# An antibody Fv against a Micromonospora PadR regulator

The binder covered two kinds of surface on a PadR family transcriptional regulator from Micromonospora: a helical face, met by the light chain (LC), and a pair of strands joined by a loop, met mainly by the heavy chain (HC). No binding was measured, and every structure and outcome here is a computed prediction.

Target sequence: MDLSEQTFLILSALADQPRHGYAVVREVDQMTDGRIRLRAGTLYGALDRLVAQGLIAPDHDEVEKGRLRRFYKLTDAGADAIRAESQRMAGAVRLAEERLSKRAARNTPRLGTTG

Starting Fv: VH: DVQLQESGPSLVKPSQTLSLTCSVTGDSITSDSWSWIRKFPGNRLEYMGYVVRDGTTYYNPSLKSRISITRDTSKNQYYLDLNSVTTEDTATYYCANYQLAYWGQGTLVTVSA VL: DIVLTQSPATLSVTPGNSVSLSCRASQSIIMGLHWYQQKSHESPRLLIKYIDFRQSGIPSRFSGSGSGTDFTLSINSVETEDFGMYFCQQNDAAPSTFGGGTKLEIK

Modelled complex:
């Protein structure tokens, strides 16, 4: 299962503890140093899809200052999806680094072997 | 297929307690949190309060001394009691889930001598 | 309490044209701003949750936007079935409150 960057980050934000929607927004913002700031519609659309796919589940509700907030948790299937995507990303990173090393070697003057 | 239906008197005298029942079908009331909302003449909506799936309640401060929301999980019903009513409590009363995605049809309650 | 002011009170439109309905809050709202439609003799119908999350079964011509204190419900190419009352609601701070509504009517 290929995950979008946003989906991967949402799942990762739930990997260590259950969180409610606004807390997920803050975690993704922090994980990306502000590069990704999820809009409410994008977030809750993604949460609905991820629940339907069985990758996350409702965990519990809390009342905070008179508001009822729903917490979500990562399921075992969700954890497996993150792990699989991490493995694919690691492979792609290795390939890119290898090709960039070849590019740098091609552009760098050689000194120890006069040719 | 969750359905809600309000029931209770349509006429209540001033100083009495307005008591309404919301009957829920298609889901257990312990699987969601449930609200009461009212609509006054002139289209003004007021959120009255809710009961959480664990049984705790929240009441709008404007109604705090007069409102009670309770439930009976064996009957799959929850209830509104509003004490000491006046003509200003004349409204259409709705039950709904907390997210306000499922609403009853509403019941008009008139407070009149 | 957070007061929600909806404007205009009445909006007359010819079917096929697009409209925007305003909801202004007395304090900033982070996420908990929602939109409802209520037709005559019907219960309110949830359209949009959390500013811009359109609910299942709601036509794509409905959209929500805004931030801070200024929020908008947009209806692209109004259809005859869209006429009725529209309410905004905040659930960011207790107690939850509703706007006074905008009546959308045929021009």

Numbering is sequential along each chain. Binder positions are marked HC or LC, and all other residues belong to the target. Each variant was made from, and compared with, the best design at that point, called the parent.

## 1. LC F53L

Against the starting design, LC F53L in CDR-L2 was predicted to give a better binder. The phenylalanine had lain across helical residues G41, Y44, G45 and D48, and leucine kept all but D48. Elsewhere, LC M31 reached V25 and LC Y50 gained a backbone-to-backbone hydrogen bond with G41. The smaller hydrophobic side chain may have let the loop settle against the flat patch left by the glycines. This variant became the parent.

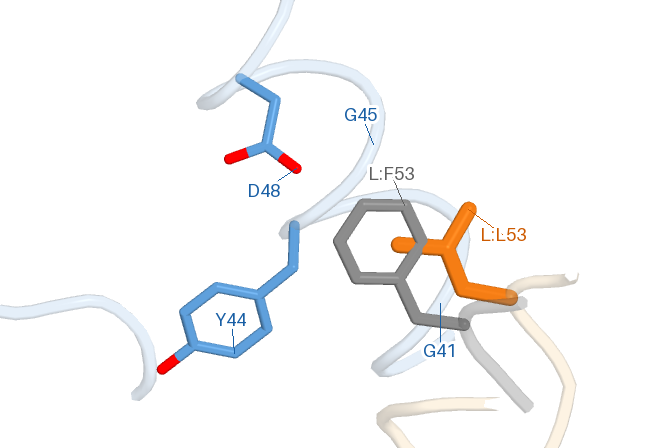
LC F53L beside target G41, Y44, G45 and D48, with the old side chain in gray, the new one in orange and target residues in blue. In every panel, a dashed line is a polar contact in that particular model; the description keeps to bonds found in a majority of the models.

## 2. HC S33G

The modelled interaction with the HC S33G variant suffered severely. This CDR-H1 serine had only grazed D61 and L68, yet with glycine the complex could not be placed reliably. Such slight contacts do not explain the loss, though glycine may have loosened the loop. The serine stayed.

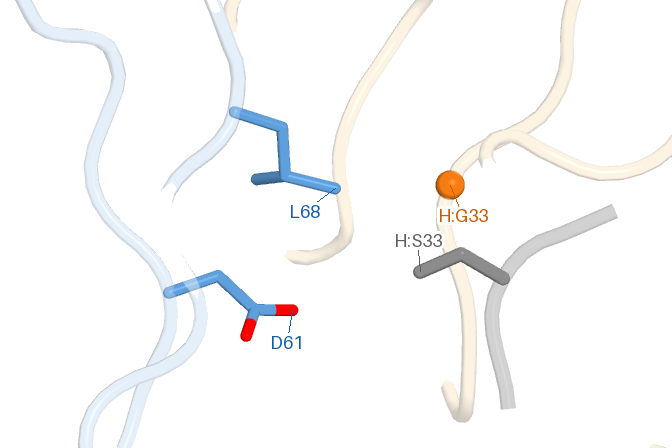
HC S33G with target D61 and L68.

## 3. HC D32E and LC Y50K

The variant combining HC D32E and LC Y50K looked like a far worse binder in the prediction, with no dependable binding arrangement. HC D32, in CDR-H1, had been only marginally in contact with R70. LC Y50, in CDR-L2, had rested against A40 and Y44 while bonding to G41 through its backbone. Lysine would put a charge on that largely nonpolar patch, but its effect could not be separated from that of the longer acid. Neither was kept.

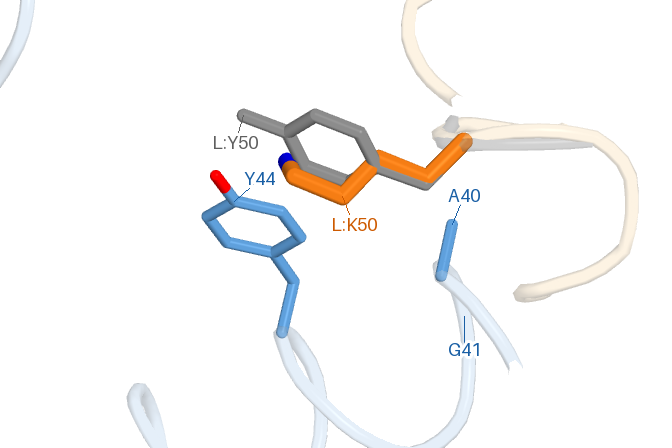
LC Y50K, laid onto the parent's pose, with target A40, G41 and Y44.

## 4. LC L53E and LC A94S

Together, LC L53E and LC A94S sharply decreased predicted affinity, and the docking became uncertain. The leucine had covered G41, Y44 and G45, while the CDR-L3 alanine had touched G66 in the target's loop. Glutamate would bring negative charge to an uncharged patch close to D48, a plausible cost, although the serine's added polarity may also have mattered. Both were dropped.

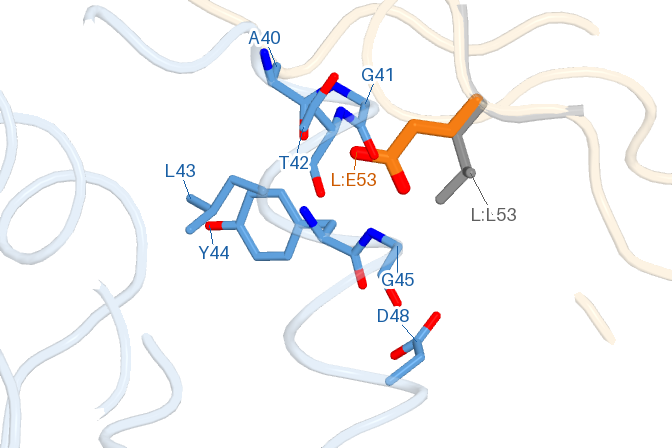
LC L53E, laid onto the parent's pose, with target residues including G41, Y44, G45 and D48.

## 5. HC Y50D and LC Y50G

Computed binding with HC Y50D and LC Y50G worsened greatly, leaving no trustworthy pose. HC Y50, in CDR-H2, had leaned on L68 and hydrogen-bonded to the backbone of G66 and L68. Aspartate is too short to do likewise, and glycine at LC 50 offers no side chain to A40 and Y44. Either loss could have been responsible, and both tyrosines were retained.

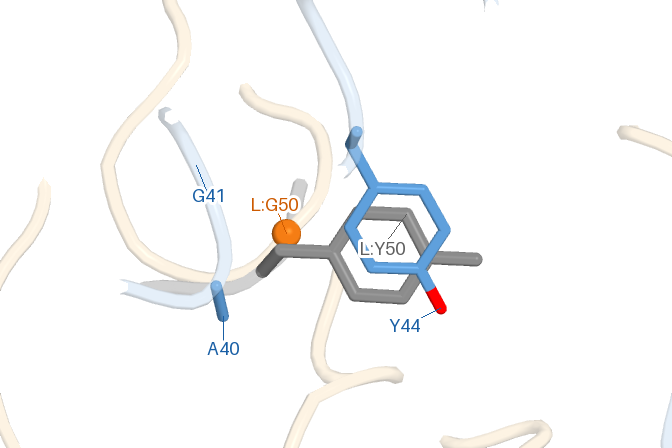
LC Y50G with target A40, G41 and Y44.

## 6. LC Y50T and LC D92S

For LC Y50T with LC D92S, the verdict was a large predicted loss, and the model found no convincing complex. Threonine probably could not span A40 and Y44 as the ring had. LC D92, in CDR-L3, had made a backbone hydrogen bond to R67. Serine could in principle keep that bond, but it removes an acid beside an arginine. The pair, whose effects were not separated, was discarded.

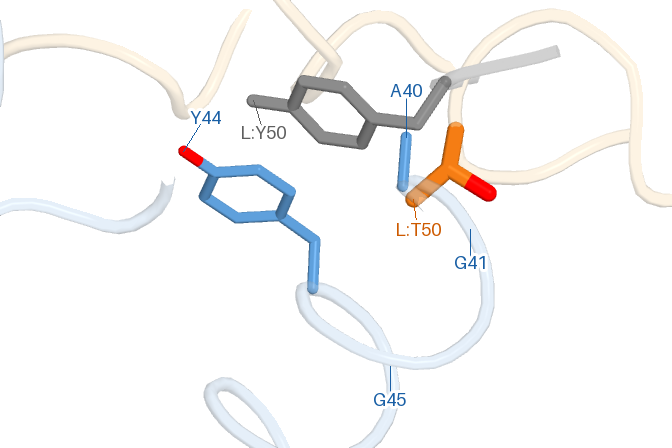
LC Y50T with target A40, G41, Y44 and G45.

## 7. LC M31Y and LC L53D

LC M31Y and LC L53D were predicted to leave a much poorer binder, whose position on the target was unresolved. The flexible CDR-L1 methionine had fitted among Y22, V25 and A40, where a rigid ring might crowd. Aspartate at LC 53 again put an acid on the glycine patch, but as in variant 4, a second mutation shared the possible blame. The parent stood.

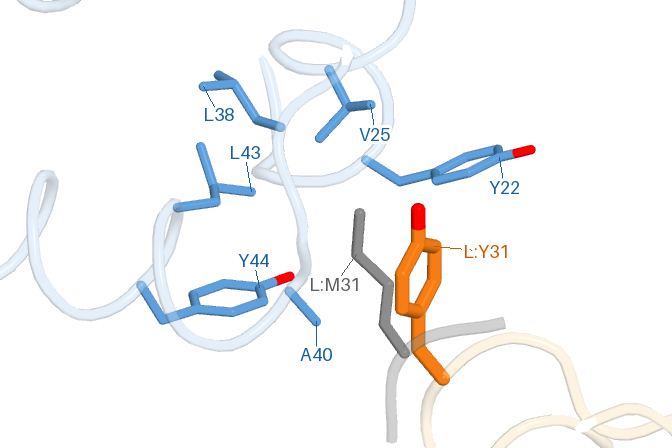
LC M31Y with target residues including Y22, V25, A40 and Y44.

## 8. LC A94N

With LC A94N, the predicted interaction suffered badly, and no reliable pose emerged. The alanine had sat directly against G66. Because glycine allows a close approach to the backbone, there may have been little room or hydrogen-bonding opportunity for a larger, polar side chain. Alanine was kept.

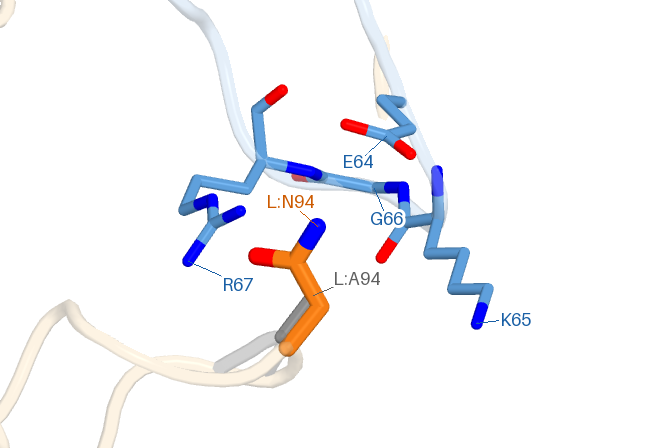
LC A94N, laid onto the parent's pose, with target E64, K65, G66 and R67.

## 9. HC Y98N

The HC Y98N variant looked like a worse binder than the parent in the model. This CDR-H3 tyrosine had pressed against L68 and hydrogen-bonded to its backbone, whereas asparagine only brushed it. HC D32 gained a salt bridge with R70, HC S33 a hydrogen bond to D61 and HC V52 a contact with D61, while LC Y50 lost its bond to G41. The new contacts apparently did not make up for the weakened hold on L68, so the mutation was set aside.

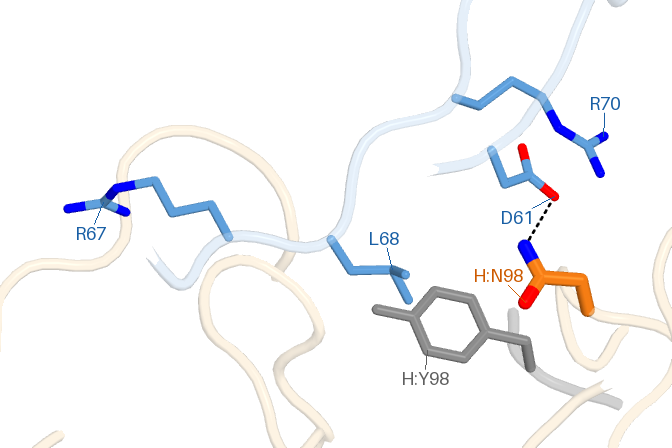
HC Y98N with target D61, R67, L68 and R70.

## 10. HC Y58F and LC I30Q

The combination of HC Y58F and LC I30Q lowered predicted affinity. In CDR-H2, phenylalanine met G66 as tyrosine had, and in CDR-L1, glutamine met Y22 as isoleucine had. The unchanged contacts do not account for the decline or show which mutation caused it. Neither was carried forward.

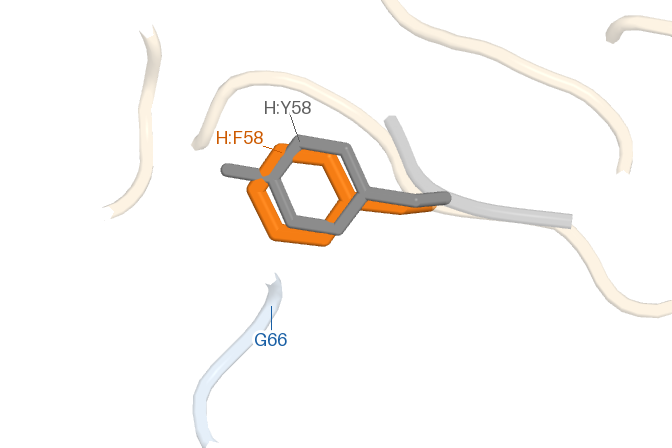
HC Y58F with target G66.

## 11. LC Y50M

Modelled binding with LC Y50M worsened. Methionine still reached A40 and Y44, but the backbone hydrogen bond with G41 disappeared. Since that bond does not involve the side chain, the ring may have helped indirectly by seating the loop. A preference for the ring would also fit the paired variants with lysine, glycine and threonine here. Tyrosine remained.

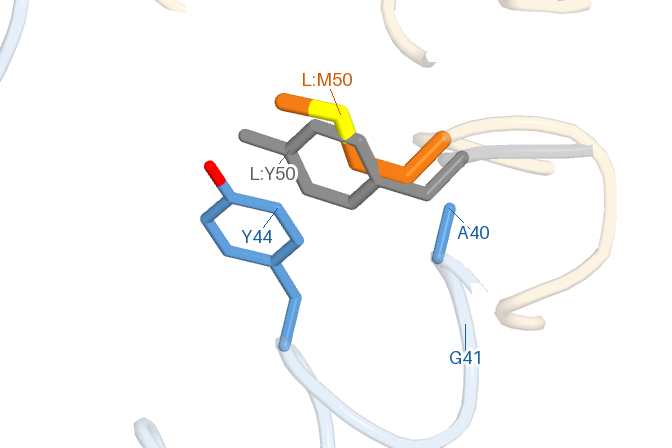
LC Y50M with target A40, G41 and Y44.

## 12. HC R53D

The computed verdict on HC R53D was a heavy loss. This CDR-H2 arginine had formed a salt bridge with D61, despite lying near the like charge of R70. With aspartate, the binder had no well-defined placement. Breaking the bridge and facing D61 with another acid probably outweighed any attraction to R70, and the arginine stayed.

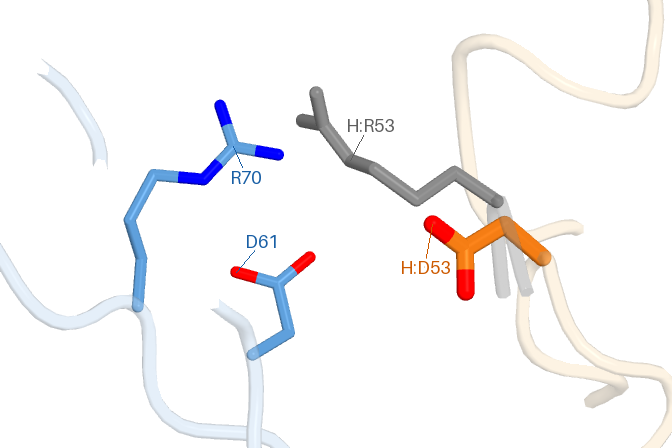
HC R53D with target D61 and R70.

## 13. LC I30Y

Relative to the parent, LC I30Y was predicted to make a far poorer binder. Isoleucine had rested on Y22, but tyrosine yielded no credible complex. Glutamine had preserved that contact in variant 10, so the ring's bulk seemed a likelier problem than its polarity. The mutation was not adopted.

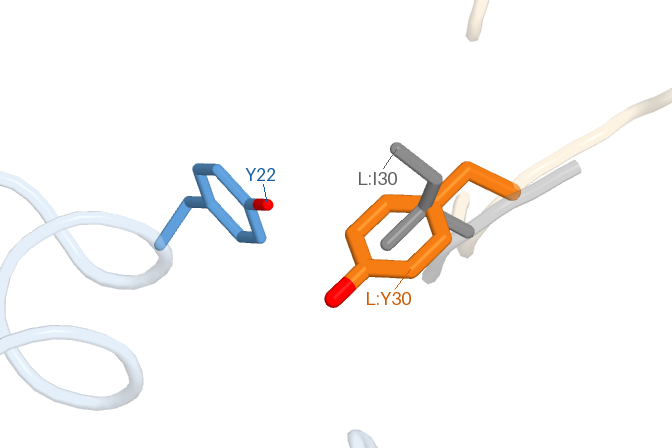
LC I30Y with target Y22.

## 14. LC N91D

The predicted interaction with the LC N91D variant was essentially unaffected. The CDR-L3 asparagine had made only glancing contact with R67, and aspartate formed a backbone hydrogen bond to it. No salt bridge appeared, suggesting that the new charge was not placed to use the arginine. The parent was retained.

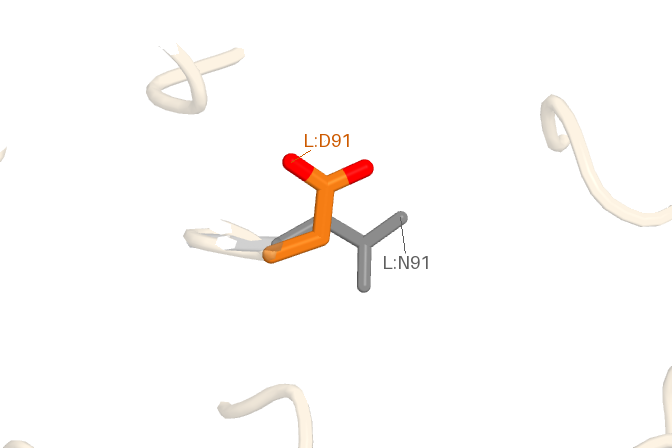
LC N91D, with no target residue close enough to be drawn.

## 15. LC I30E and LC M31D

The variant with LC I30E and LC M31D looked like a far better binder than the parent in the prediction. LC E30 kept the Y22 contact and added a salt bridge with R26. LC D31 also stayed against Y22, gave up V25 and A40, and gained packing and a hydrogen bond with Y44 plus a salt bridge with R67. LC D92 exchanged its backbone bond to R67 for a salt bridge.

The acids probably helped by complementing nearby arginines that the hydrophobic residues could not pair with. Neither was tested alone, so the credit belongs to the pair, and both were kept.

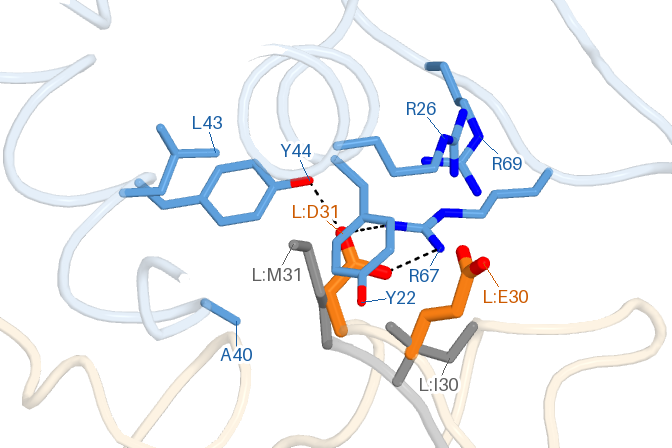
LC I30E and LC M31D with target residues including Y22, R26, Y44 and R67.

## What the predictions favor

The best design was variant 15, carrying LC I30E, LC M31D and LC F53L. It had a confidently modelled interface and was predicted to bind far better than the start.

Final Fv: VH: DVQLQESGPSLVKPSQTLSLTCSVTGDSITSDSWSWIRKFPGNRLEYMGYVVRDGTTYYNPSLKSRISITRDTSKNQYYLDLNSVTTEDTATYYCANYQLAYWGQGTLVTVSA VL: DIVLTQSPATLSVTPGNSVSLSCRASQSIEDGLHWYQQKSHESPRLLIKYIDLRQSGIPSRFSGSGSGTDFTLSINSVETEDFGMYFCQQNDAAPSTFGGGTKLEIK

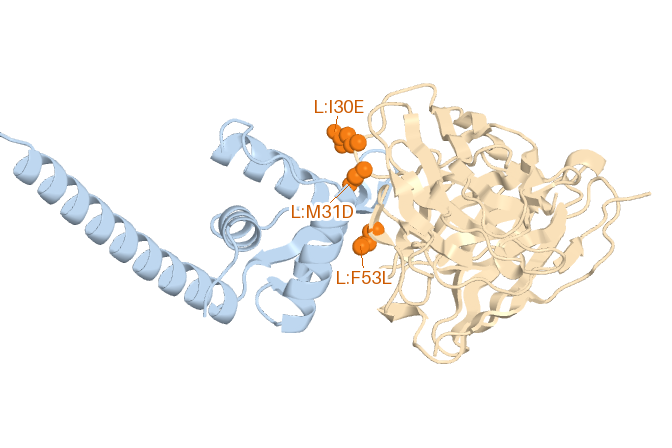
The whole final complex, with the target in pale blue, the binder in pale orange and side chains that differ from the start as orange spheres.

On the helical face, the predictions favored tyrosine at LC 50 against A40 and Y44, and leucine over phenylalanine at LC 53 against G41, Y44 and G45. They also favored acids within reach of arginines: LC E30 for R26, and LC D31 for R67. LC D92 paired with R67 too, and the unvaried LC D52 with R39.

On the strands and loop, they favored HC Y98 against L68, with HC Y50 and HC V52 alongside it, a positive charge at HC 53 for D61, and a small alanine at LC 94 beside G66, which HC Y58 also covered.

The models argued against glycine at HC 33, a ring at LC 30, asparagine at LC 94, and replacing the tyrosines at LC 50 or HC 98. Acids at LC 53 or HC 50 and a ring at LC 31 were also suspect, though seen only in pairs. Negative charge needed the right placement: it was predicted to help beside R26 and R67, make little difference at LC 91, and cost heavily opposite D61.